# Side-chain swaps in a minibinder for a bacterial CoA-binding protein

The target is a bacterial CoA-binding protein, or possibly one domain of it. Its site is a mostly helical surface where prolines, alanines and leucines lie among acidic side chains.

Target sequence: MVDSPLPGWKNPDSAAIEAILRDTKVVAVVGLSADPDRPSFRVASFLLQQGFDIIPINPGQKEILGRTCYPDLPSVGRPIDLVDIFRKGEATPPIVSEALALGVKYIWLQEGVVSEESYALAAKAGRPIVMDRCLLKEYSRLGR

Starting binder, 77 residues: QQYPQYYYNYQFFFNLYADLINEAQQERQALAQQNPNRQLTPEQWRRYRRRIRRRAQAIRRAYLRFFRRRLEERRRQ

A model of the two together, with the target as the first chain:
Amino acid sequence: MVDSPLPGWKNPDSAAIEAILRDTKVVAVVGLSADPDRPSFRVASFLLQQGFDIIPINPGQKEILGRTCYPDLPSVGRPIDLVDIFRKGEATPPIVSEALALGVKYIWLQEGVVSEESYALAAKAGRPIVMDRCLLKEYSRLGR
Amino acid sequence: QQYPQYYYNYQFFFNLYADLINEAQQERQALAQQNPNRQLTPEQWRRYRRRIRRRAQAIRRAYLRFFRRRLEERRRQ
């Protein structure tokens, strides 16, 4: 019996999350803030330090963390392995749909971000999705 | 006793997004098979991205118009 905080969805187990992170090199961070005190900035900075290739996605910004910032996922000129989303859950289905249509392998919704519609879209496309989890925390846990 | 129309419209947009994703996957696979390394060329990728962006923007525009009250706050910020 699957124990889920919300009906109709379940995160991958720890082994599956480890496999996702080990297969990930290019991460697009949607909703990446330029403010160093915001979680999105801290997570993205951490991932850069770990050797991930970070692509900031934020309308109205030209550069974040010394990296070219794009207004949306389709404007990025190269393949993306994982899309990490810092947006309210109800705003995620359009973003997730773009990611899946572009062939992104993995979808990640950060802490406090849950969308059953996004979950269903990823499931239908056969792609793993993680919700309501911090990528930094999960990566740090698996480093041991 | 009529079911709220917004549930039907929710299913409608889900299906539009699901169709976009499925068709895009099929297109990527077909394009990749044209090449020896099974990967899109930079030109194929550029053309493909433009098509996805156009379709996604059209769907999102309709989506936001229909669910304006729920999503309006985000657009003001």
């Amino acid at each position: 019996m699957v124990d889920s905080p919300l009906p109709g969805w379940k995160n991958p187990d720890s082994a599956a999350i480890e496999a996702i992170l080990r297969d990930t090199k290019v991460v697009a961070v949607v909703g990446l803030s330029a403010d160093p005190d915001r979680p999105s900035f801290r997570v993205a900075s951490f991932l850069l330090q770990q050797g991930f290739d970070i692509i900031p996605i934020n309308p109205g910004q030209k550069e974040i963390l010394g990296r070219t910032c794009y207004p949306d996922l389709p404007s990025v000129g190269r393949p993306i392995d994982l899309v990490d989303i810092f947006r309210k859950g109800e705003a995620t289905p359009p973003i997730v749909s773009e990611a899946l249509a572009l062939g992104v392998k993995y979808i990640w919704l950060q802490e406090g971000v849950v969308s059953e519609e996004s979950y269903a879209l990823a499931a239908k496309a056969g792609r793993p999705i993680v919700m309501d989890r911090c990528l930094l925390k999960e990566y740090s846990r698996l480093g041991r | 006793q009529q079911y709220p129309q917004y549930y039907y419209n929710y299913q409608f947009f889900f299906n539009l997004y699901a169709d976009l994703i499925n068709e895009a996957q099929q297109e990527r696979q077909a394009l990749a098979q044209q090449n020896p390394n099974r990967q899109l060329t930079p030109e194929q990728w550029r053309r493909y991205r433009r098509r996805i962006r156009r379709r996604a923007q059209a769907i999102r525009r309709a989506y936001l118009r229909f669910f304006r009250r729920r999503l309006e706050e985000r657009r003001r910020q």

The binder's first helix lies against target Ser97, Ala101 and Leu121, while its second reaches target Asp72, Pro74, Glu90 and Glu98. Every structure and binding effect described here is computed, not measured. Each mutant is made by swapping binder residues in the best design so far.

## Mutant 1

Leucine in place of Phe14, with isoleucine in place of Arg28, has a strongly detrimental predicted effect on affinity. On the first helix, Phe14 rests against target Ala120, Leu121 and Lys124, and Arg28 hydrogen-bonds to the backbone of target Ala101. The mutant cannot be placed reliably, and neither swap can be blamed alone.

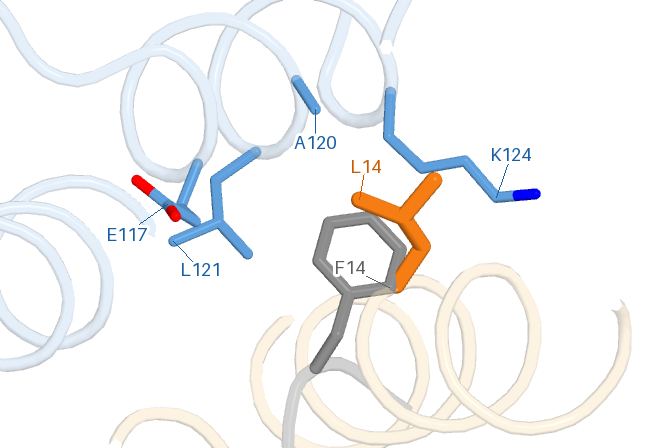
Leucine (orange) in place of Phe14 (gray), with target Ala120, Leu121 and Lys124 (blue). The close-ups each come from a single predicted structure, whose polar contacts are dashed; some don't hold up in repeat predictions, and the text doesn't count them.

## Mutant 2

Introduced together, leucine in place of Phe14, phenylalanine in place of Arg28 and glutamate in place of Gln39 compromise predicted affinity. Leu14 keeps only target Leu121, Phe28 finds no lasting partner, and loop position 39 has none before or after. Lost packing and the missing hydrogen bond are plausible causes.

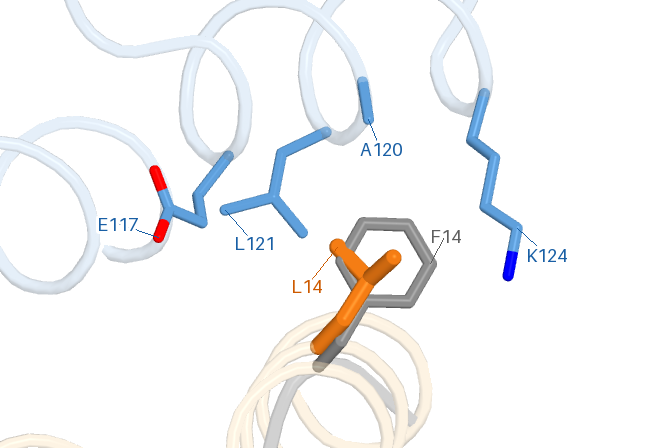
Leucine in place of Phe14, with target Glu117, Ala120, Leu121 and Lys124.

## Mutant 3

Next to the best design so far, the mutant with lysine in place of Arg28 is predicted to bind far worse. The charge is retained, yet no dependable binding arrangement emerges. This suggests that arginine's reach and flat guanidinium group matter for bonding to target Ala101 while lying against target Leu102.

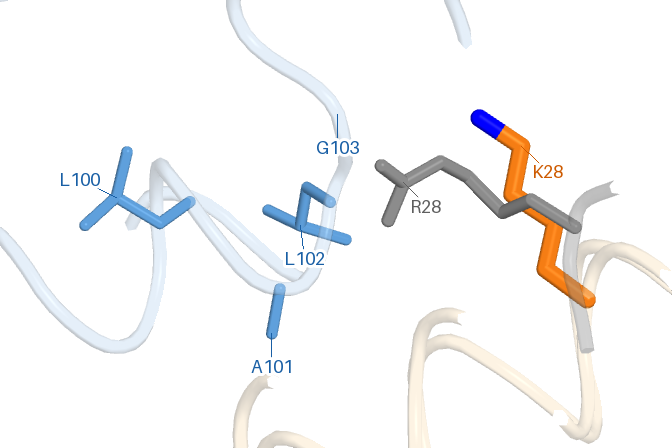
Lysine in place of Arg28, with target Ala101 and Leu102.

## Mutant 4

With proline in place of Gln25, the binder is a much weaker predicted hit. Gln25 has no persistent target contact, but it sits within the first helix. Proline lacks the amide hydrogen that a helix needs, so distortion may explain why the mutant finds no settled position.

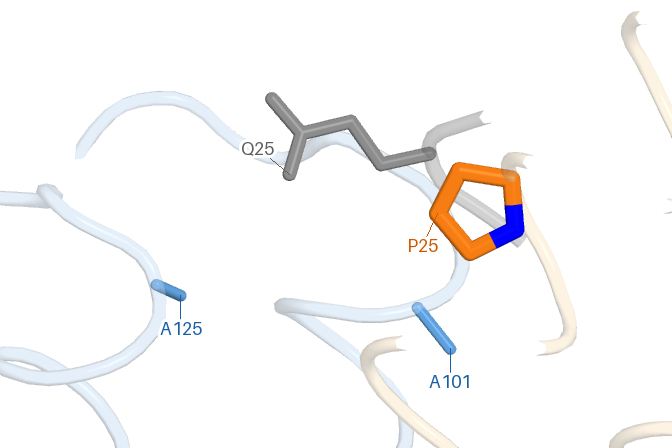
Proline in place of Gln25, with target Ala101 and Ala125.

## Mutant 5

The mutant with lysine in place of Ala24 and methionine in place of Leu71 is modelled as a far weaker binder. Ala24 sits against target Ala101, whereas Leu71 only grazes target Glu90. Lysine may be too long and polar for that close approach, though the swaps are not separated and the mutant's placement is uncertain.

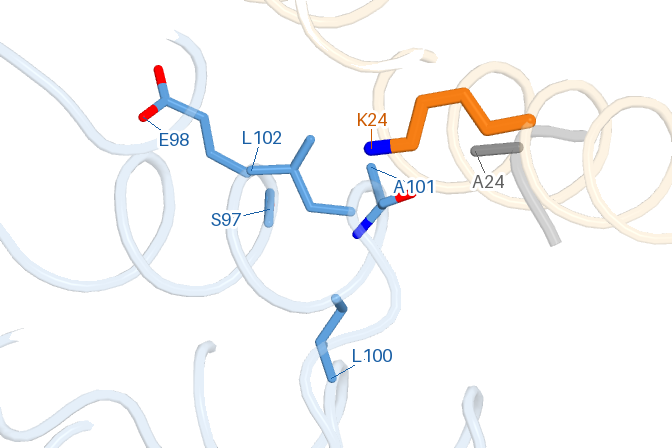
Lysine in place of Ala24, overlaid on the earlier complex, with target Ala101 and Leu102.

## Mutant 6

With methionine in place of Ala56 and arginine in place of Leu71, the binder seems, by prediction, to hold more strongly. Both lie on the second helix. Ala56 meets target Glu98, and the longer methionine also reaches target Ser97. Arg71 forms a salt bridge with target Glu90, despite the like charge of target Lys88 nearby. Either swap could help, and both are carried forward.

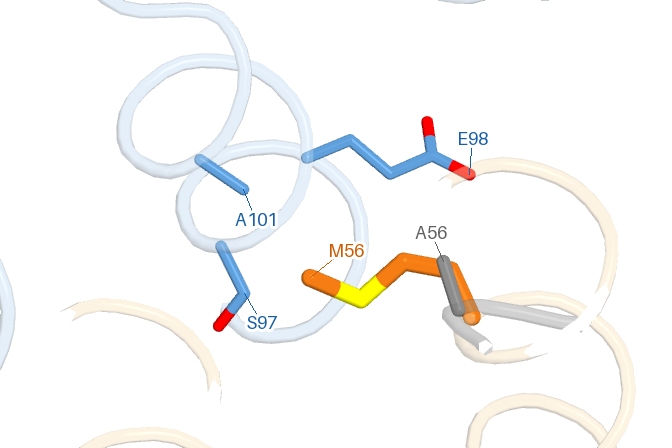
Methionine in place of Ala56, with target Ser97, Glu98 and Ala101.

## Mutant 7

Isoleucine in place of Tyr17, methionine in place of Tyr63 and tyrosine in place of Arg70 are together highly detrimental to computed affinity. Both original tyrosines cover target Pro94, while Arg70 has no regular partner. Aromatic rings stack well on proline, so losing both may be why no credible complex results.

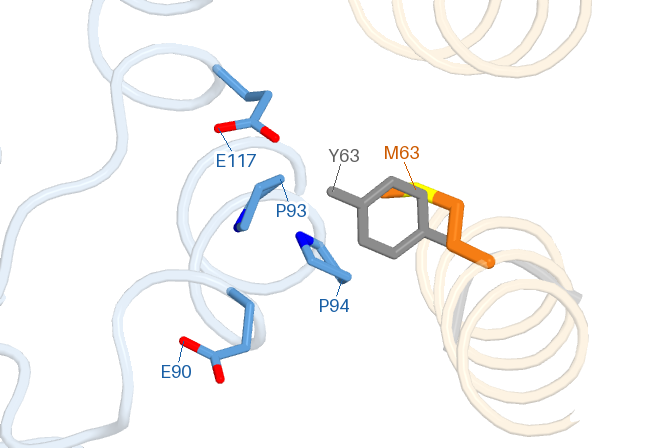
Methionine in place of Tyr63, overlaid on the earlier complex, with target Pro93 and Pro94.

## Mutant 8

Introduced alone, phenylalanine in place of Tyr48 improves predicted affinity. This second-helix residue gives up a hydrogen bond to the backbone of target Ala101 and settles against target Leu102, which probably suits a nonpolar ring. Elsewhere, binder Tyr17, Ile21 and Met56 gain packing, while binder Arg60 and Tyr63 lose some. The swap is kept.

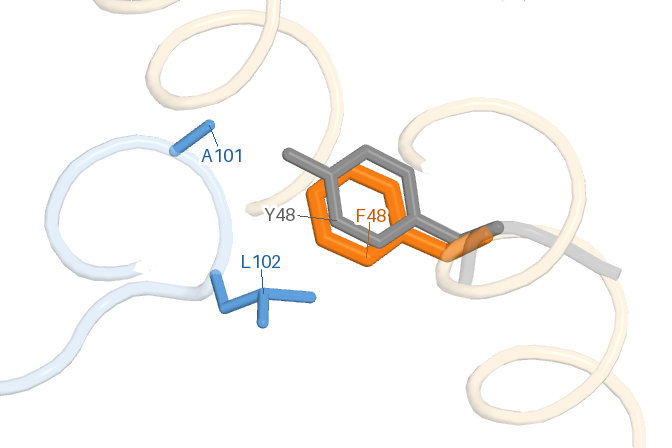
Phenylalanine in place of Tyr48, with target Ala101 and Leu102.

## Mutant 9

Next to the best design so far, the mutant with phenylalanine in place of Leu20 is expected to bind about equally well. Leucine skims target Ala101, whereas the ring lies against both target Ser97 and Ala101. Extra contact brings no evident gain, and Leu20 stays.

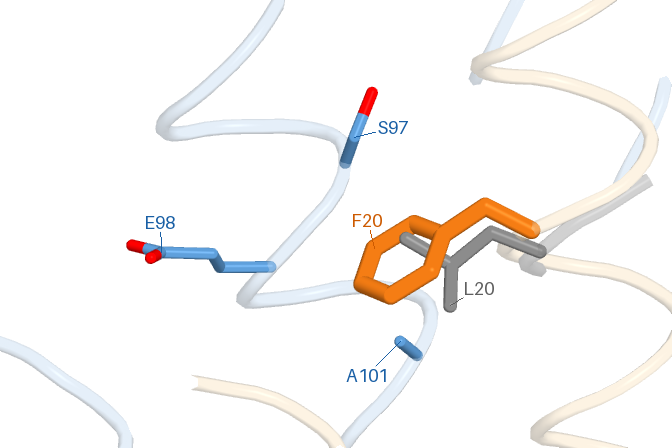
Phenylalanine in place of Leu20, with target Ser97 and Ala101.

## Mutant 10

Leucine in place of Tyr17, glutamine in place of Arg28 and lysine in place of Ile52 make a much weaker predicted hit. Tyr17 spans target Pro93, Pro94, Ser97 and Leu121, and the other two meet target Ala101 and Leu102. With both patches disturbed and no trustworthy structure, the loss cannot be apportioned.

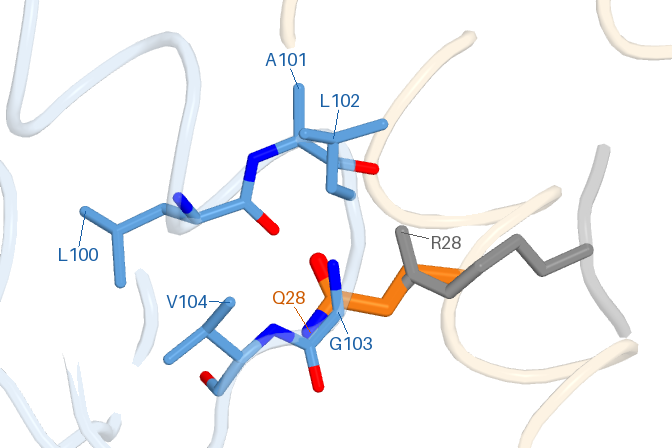
Glutamine in place of Arg28, overlaid on the earlier complex, with target Ala101 and Leu102.

## Mutant 11

The mutant with glutamine in place of Tyr17 and serine in place of Ile21 is computed to be a far weaker binder. Both new residues hydrogen-bond with target Ser97, but position 17 loses target Pro94, and position 21 loses target Leu100 and Leu121. Hydrogen bonds must compete with water, so they probably cannot repay the lost hydrophobic burial.

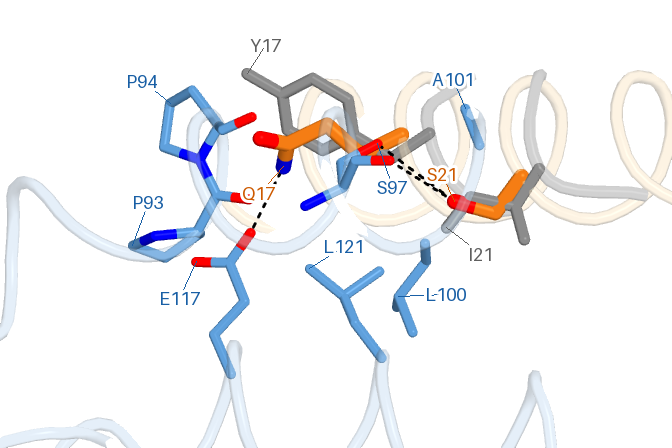
Glutamine in place of Tyr17 and serine in place of Ile21, with target Pro94, Ser97, Leu100 and Leu121.

## Mutant 12

With isoleucine in place of Phe14 and glycine in place of Ala24, modelled binding appears weaker. Ile14 keeps target Glu117 and Leu121 but misses target Ala120 and Lys124, and Gly24 hardly reaches target Ala101. Binder Leu20 gains target Ser97, while binder Ala18 loses target Lys124. Reduced coverage and glycine's flexibility could both contribute.

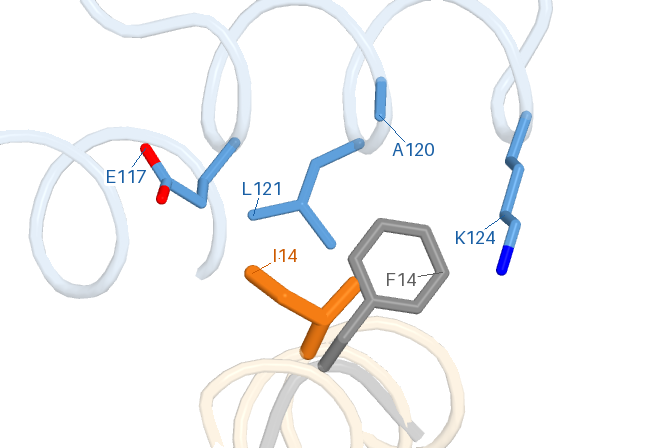
Isoleucine in place of Phe14, with target Glu117, Ala120, Leu121 and Lys124.

## Mutant 13

From valine in place of Ile52 and tryptophan in place of Arg53, essentially no effect on affinity is expected. Valine still meets target Ala101 and Leu102. Tryptophan stays against target Pro74 and replaces the salt bridge to target Asp72 with a hydrogen bond. Each seems an adequate substitute, but neither is kept.

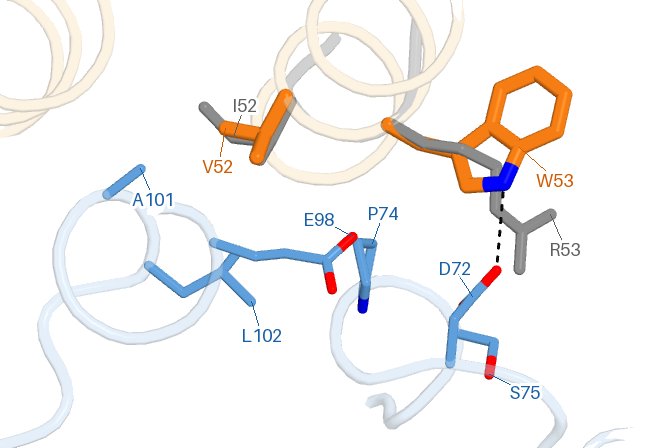
Tryptophan in place of Arg53 and valine in place of Ile52, with target Asp72, Pro74, Ala101 and Leu102.

## Mutant 14

Introducing isoleucine in place of Arg49 roughly conserves predicted affinity. Hydrogen bonds to the backbone of target Pro74 and Val76 vanish, leaving glancing contact with target Pro74 and Leu102. The binder shifts, and new contacts, such as its Trp45 against target Pro79, may offset the losses. Arg49 stays.

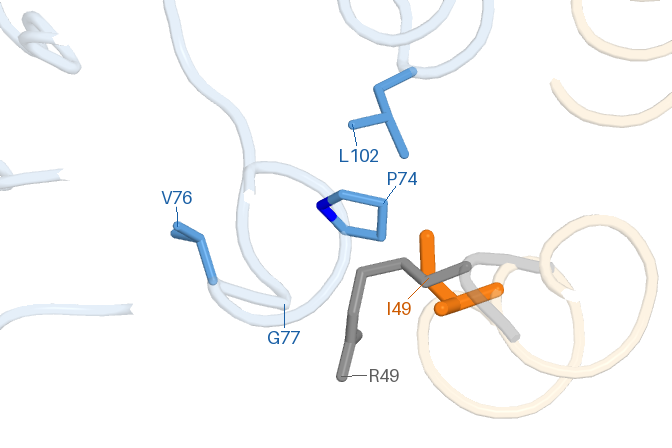
Isoleucine in place of Arg49, with target Pro74, Val76 and Leu102.

## Mutant 15

Next to the best design so far, the mutant with histidine in place of Leu20 is predicted to bind far worse. Both side chains merely brush target Ala101, so the contacts do not explain the result. A polar ring may be costly beside the nonpolar interface.

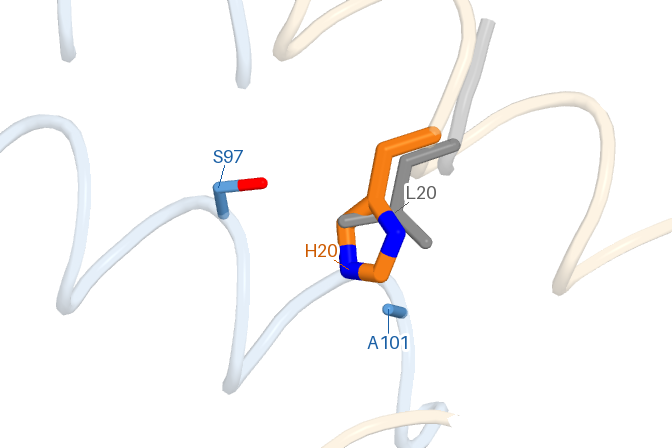
Histidine in place of Leu20, with target Ser97 and Ala101.

## Mutant 16

Glycine in place of Ala24, tryptophan in place of Phe48 and alanine in place of Arg49 give a comparable predicted hit. Gly24 loosens from target Ala101, Trp48 keeps target Leu102, and Ala49 meets target Pro74 without arginine's hydrogen bonds. Binder Gln25 now bonds to the backbone of target Leu100, perhaps compensating, and binder Arg28 moves its bond to target Leu102. None of the swaps is kept.

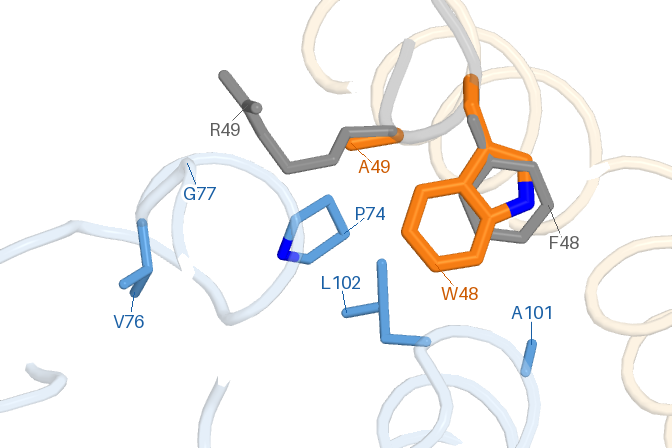
Alanine in place of Arg49 and tryptophan in place of Phe48, with target Pro74, Val76 and Leu102.

## Mutant 17

The mutant with lysine in place of Ile52 is modelled as a far weaker binder. Isoleucine covers target Ala101 and Leu102, and with lysine no convincing complex forms. Since valine is tolerated here, the likely problem is forcing a long, charged side chain onto a nonpolar patch.

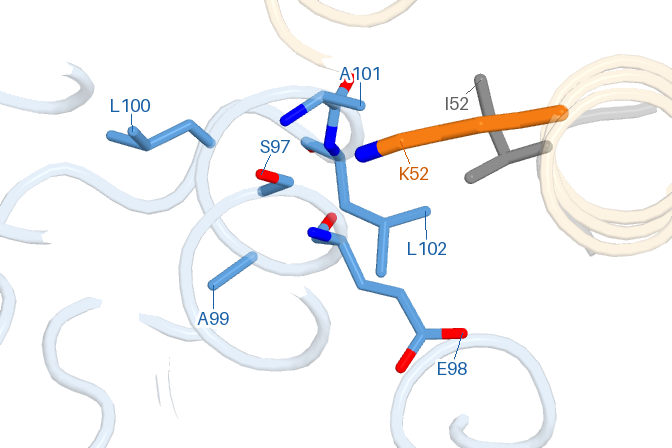
Lysine in place of Ile52, overlaid on the earlier complex, with target Ala101 and Leu102.

## Mutant 18

With phenylalanine in place of both Tyr3 and Tyr17, and leucine in place of Phe67, computed binding appears stronger. Loop position 3 remains without a stable partner. Phe17 retains target Pro93, Pro94, Ser97 and Leu121, suggesting that the hydroxyl is dispensable, and Leu67 gains contact with target Glu90. Binder Arg60 picks up target Pro94 and a salt bridge to target Glu98, while binder Tyr63 bonds to the backbone of target Glu90. No single swap can take the credit, and all three are kept.

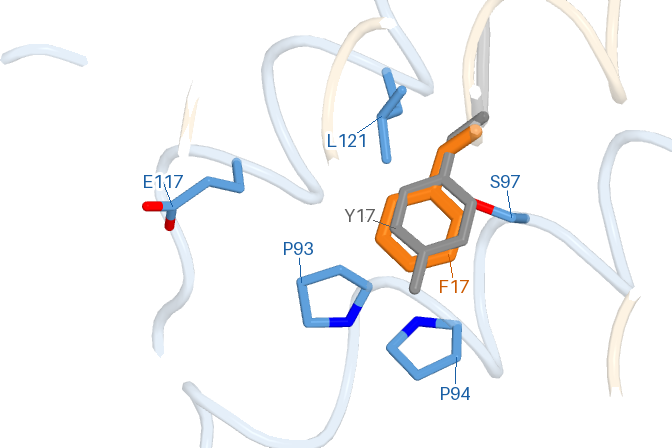
Phenylalanine in place of Tyr17, with target Pro93, Pro94, Ser97 and Leu121.

## What this target wants

Mutant 18 is the best design overall, predicted to bind far better than the start. It carries Phe3, Phe17, Phe48, Met56, Leu67 and Arg71.

Final binder: QQFPQYYYNYQFFFNLFADLINEAQQERQALAQQNPNRQLTPEQWRRFRRRIRRRMQAIRRAYLRFLRRRREERRRQ

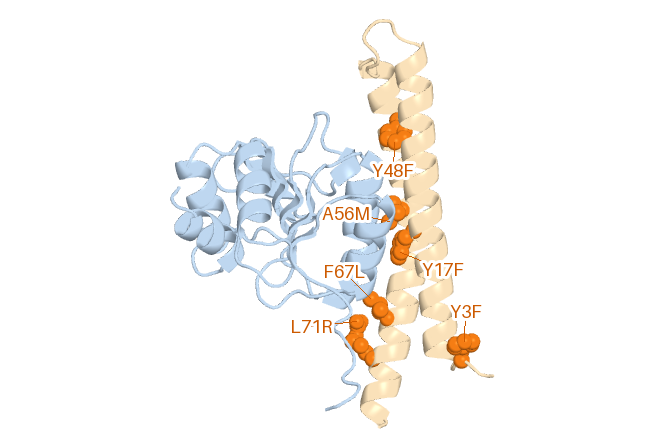
The final complex, with the target pale blue, the binder pale orange and the changed side chains as orange spheres.

On the binder's first helix, the predictions favor aromatic rings at 14 and 17 and isoleucine at 21, covering the target from Pro93 and Pro94 to Leu121, although these positions change only alongside others. Binder position 28 calls for arginine to reach the target backbone, and lysine is no substitute.

On the second helix, they favor phenylalanine at 48 and a branched nonpolar residue at 52, over target Ala101 and Leu102. Binder Met56 and Arg71 are favored as a pair, facing target Glu98 and Glu90. Binder positions 49 and 53, near target Pro74, are more forgiving.

The predictions argue against proline within the first helix, histidine at 20, lysine at 52 and probably at 24, and trading the binder's central hydrophobic packing for hydrogen bonds.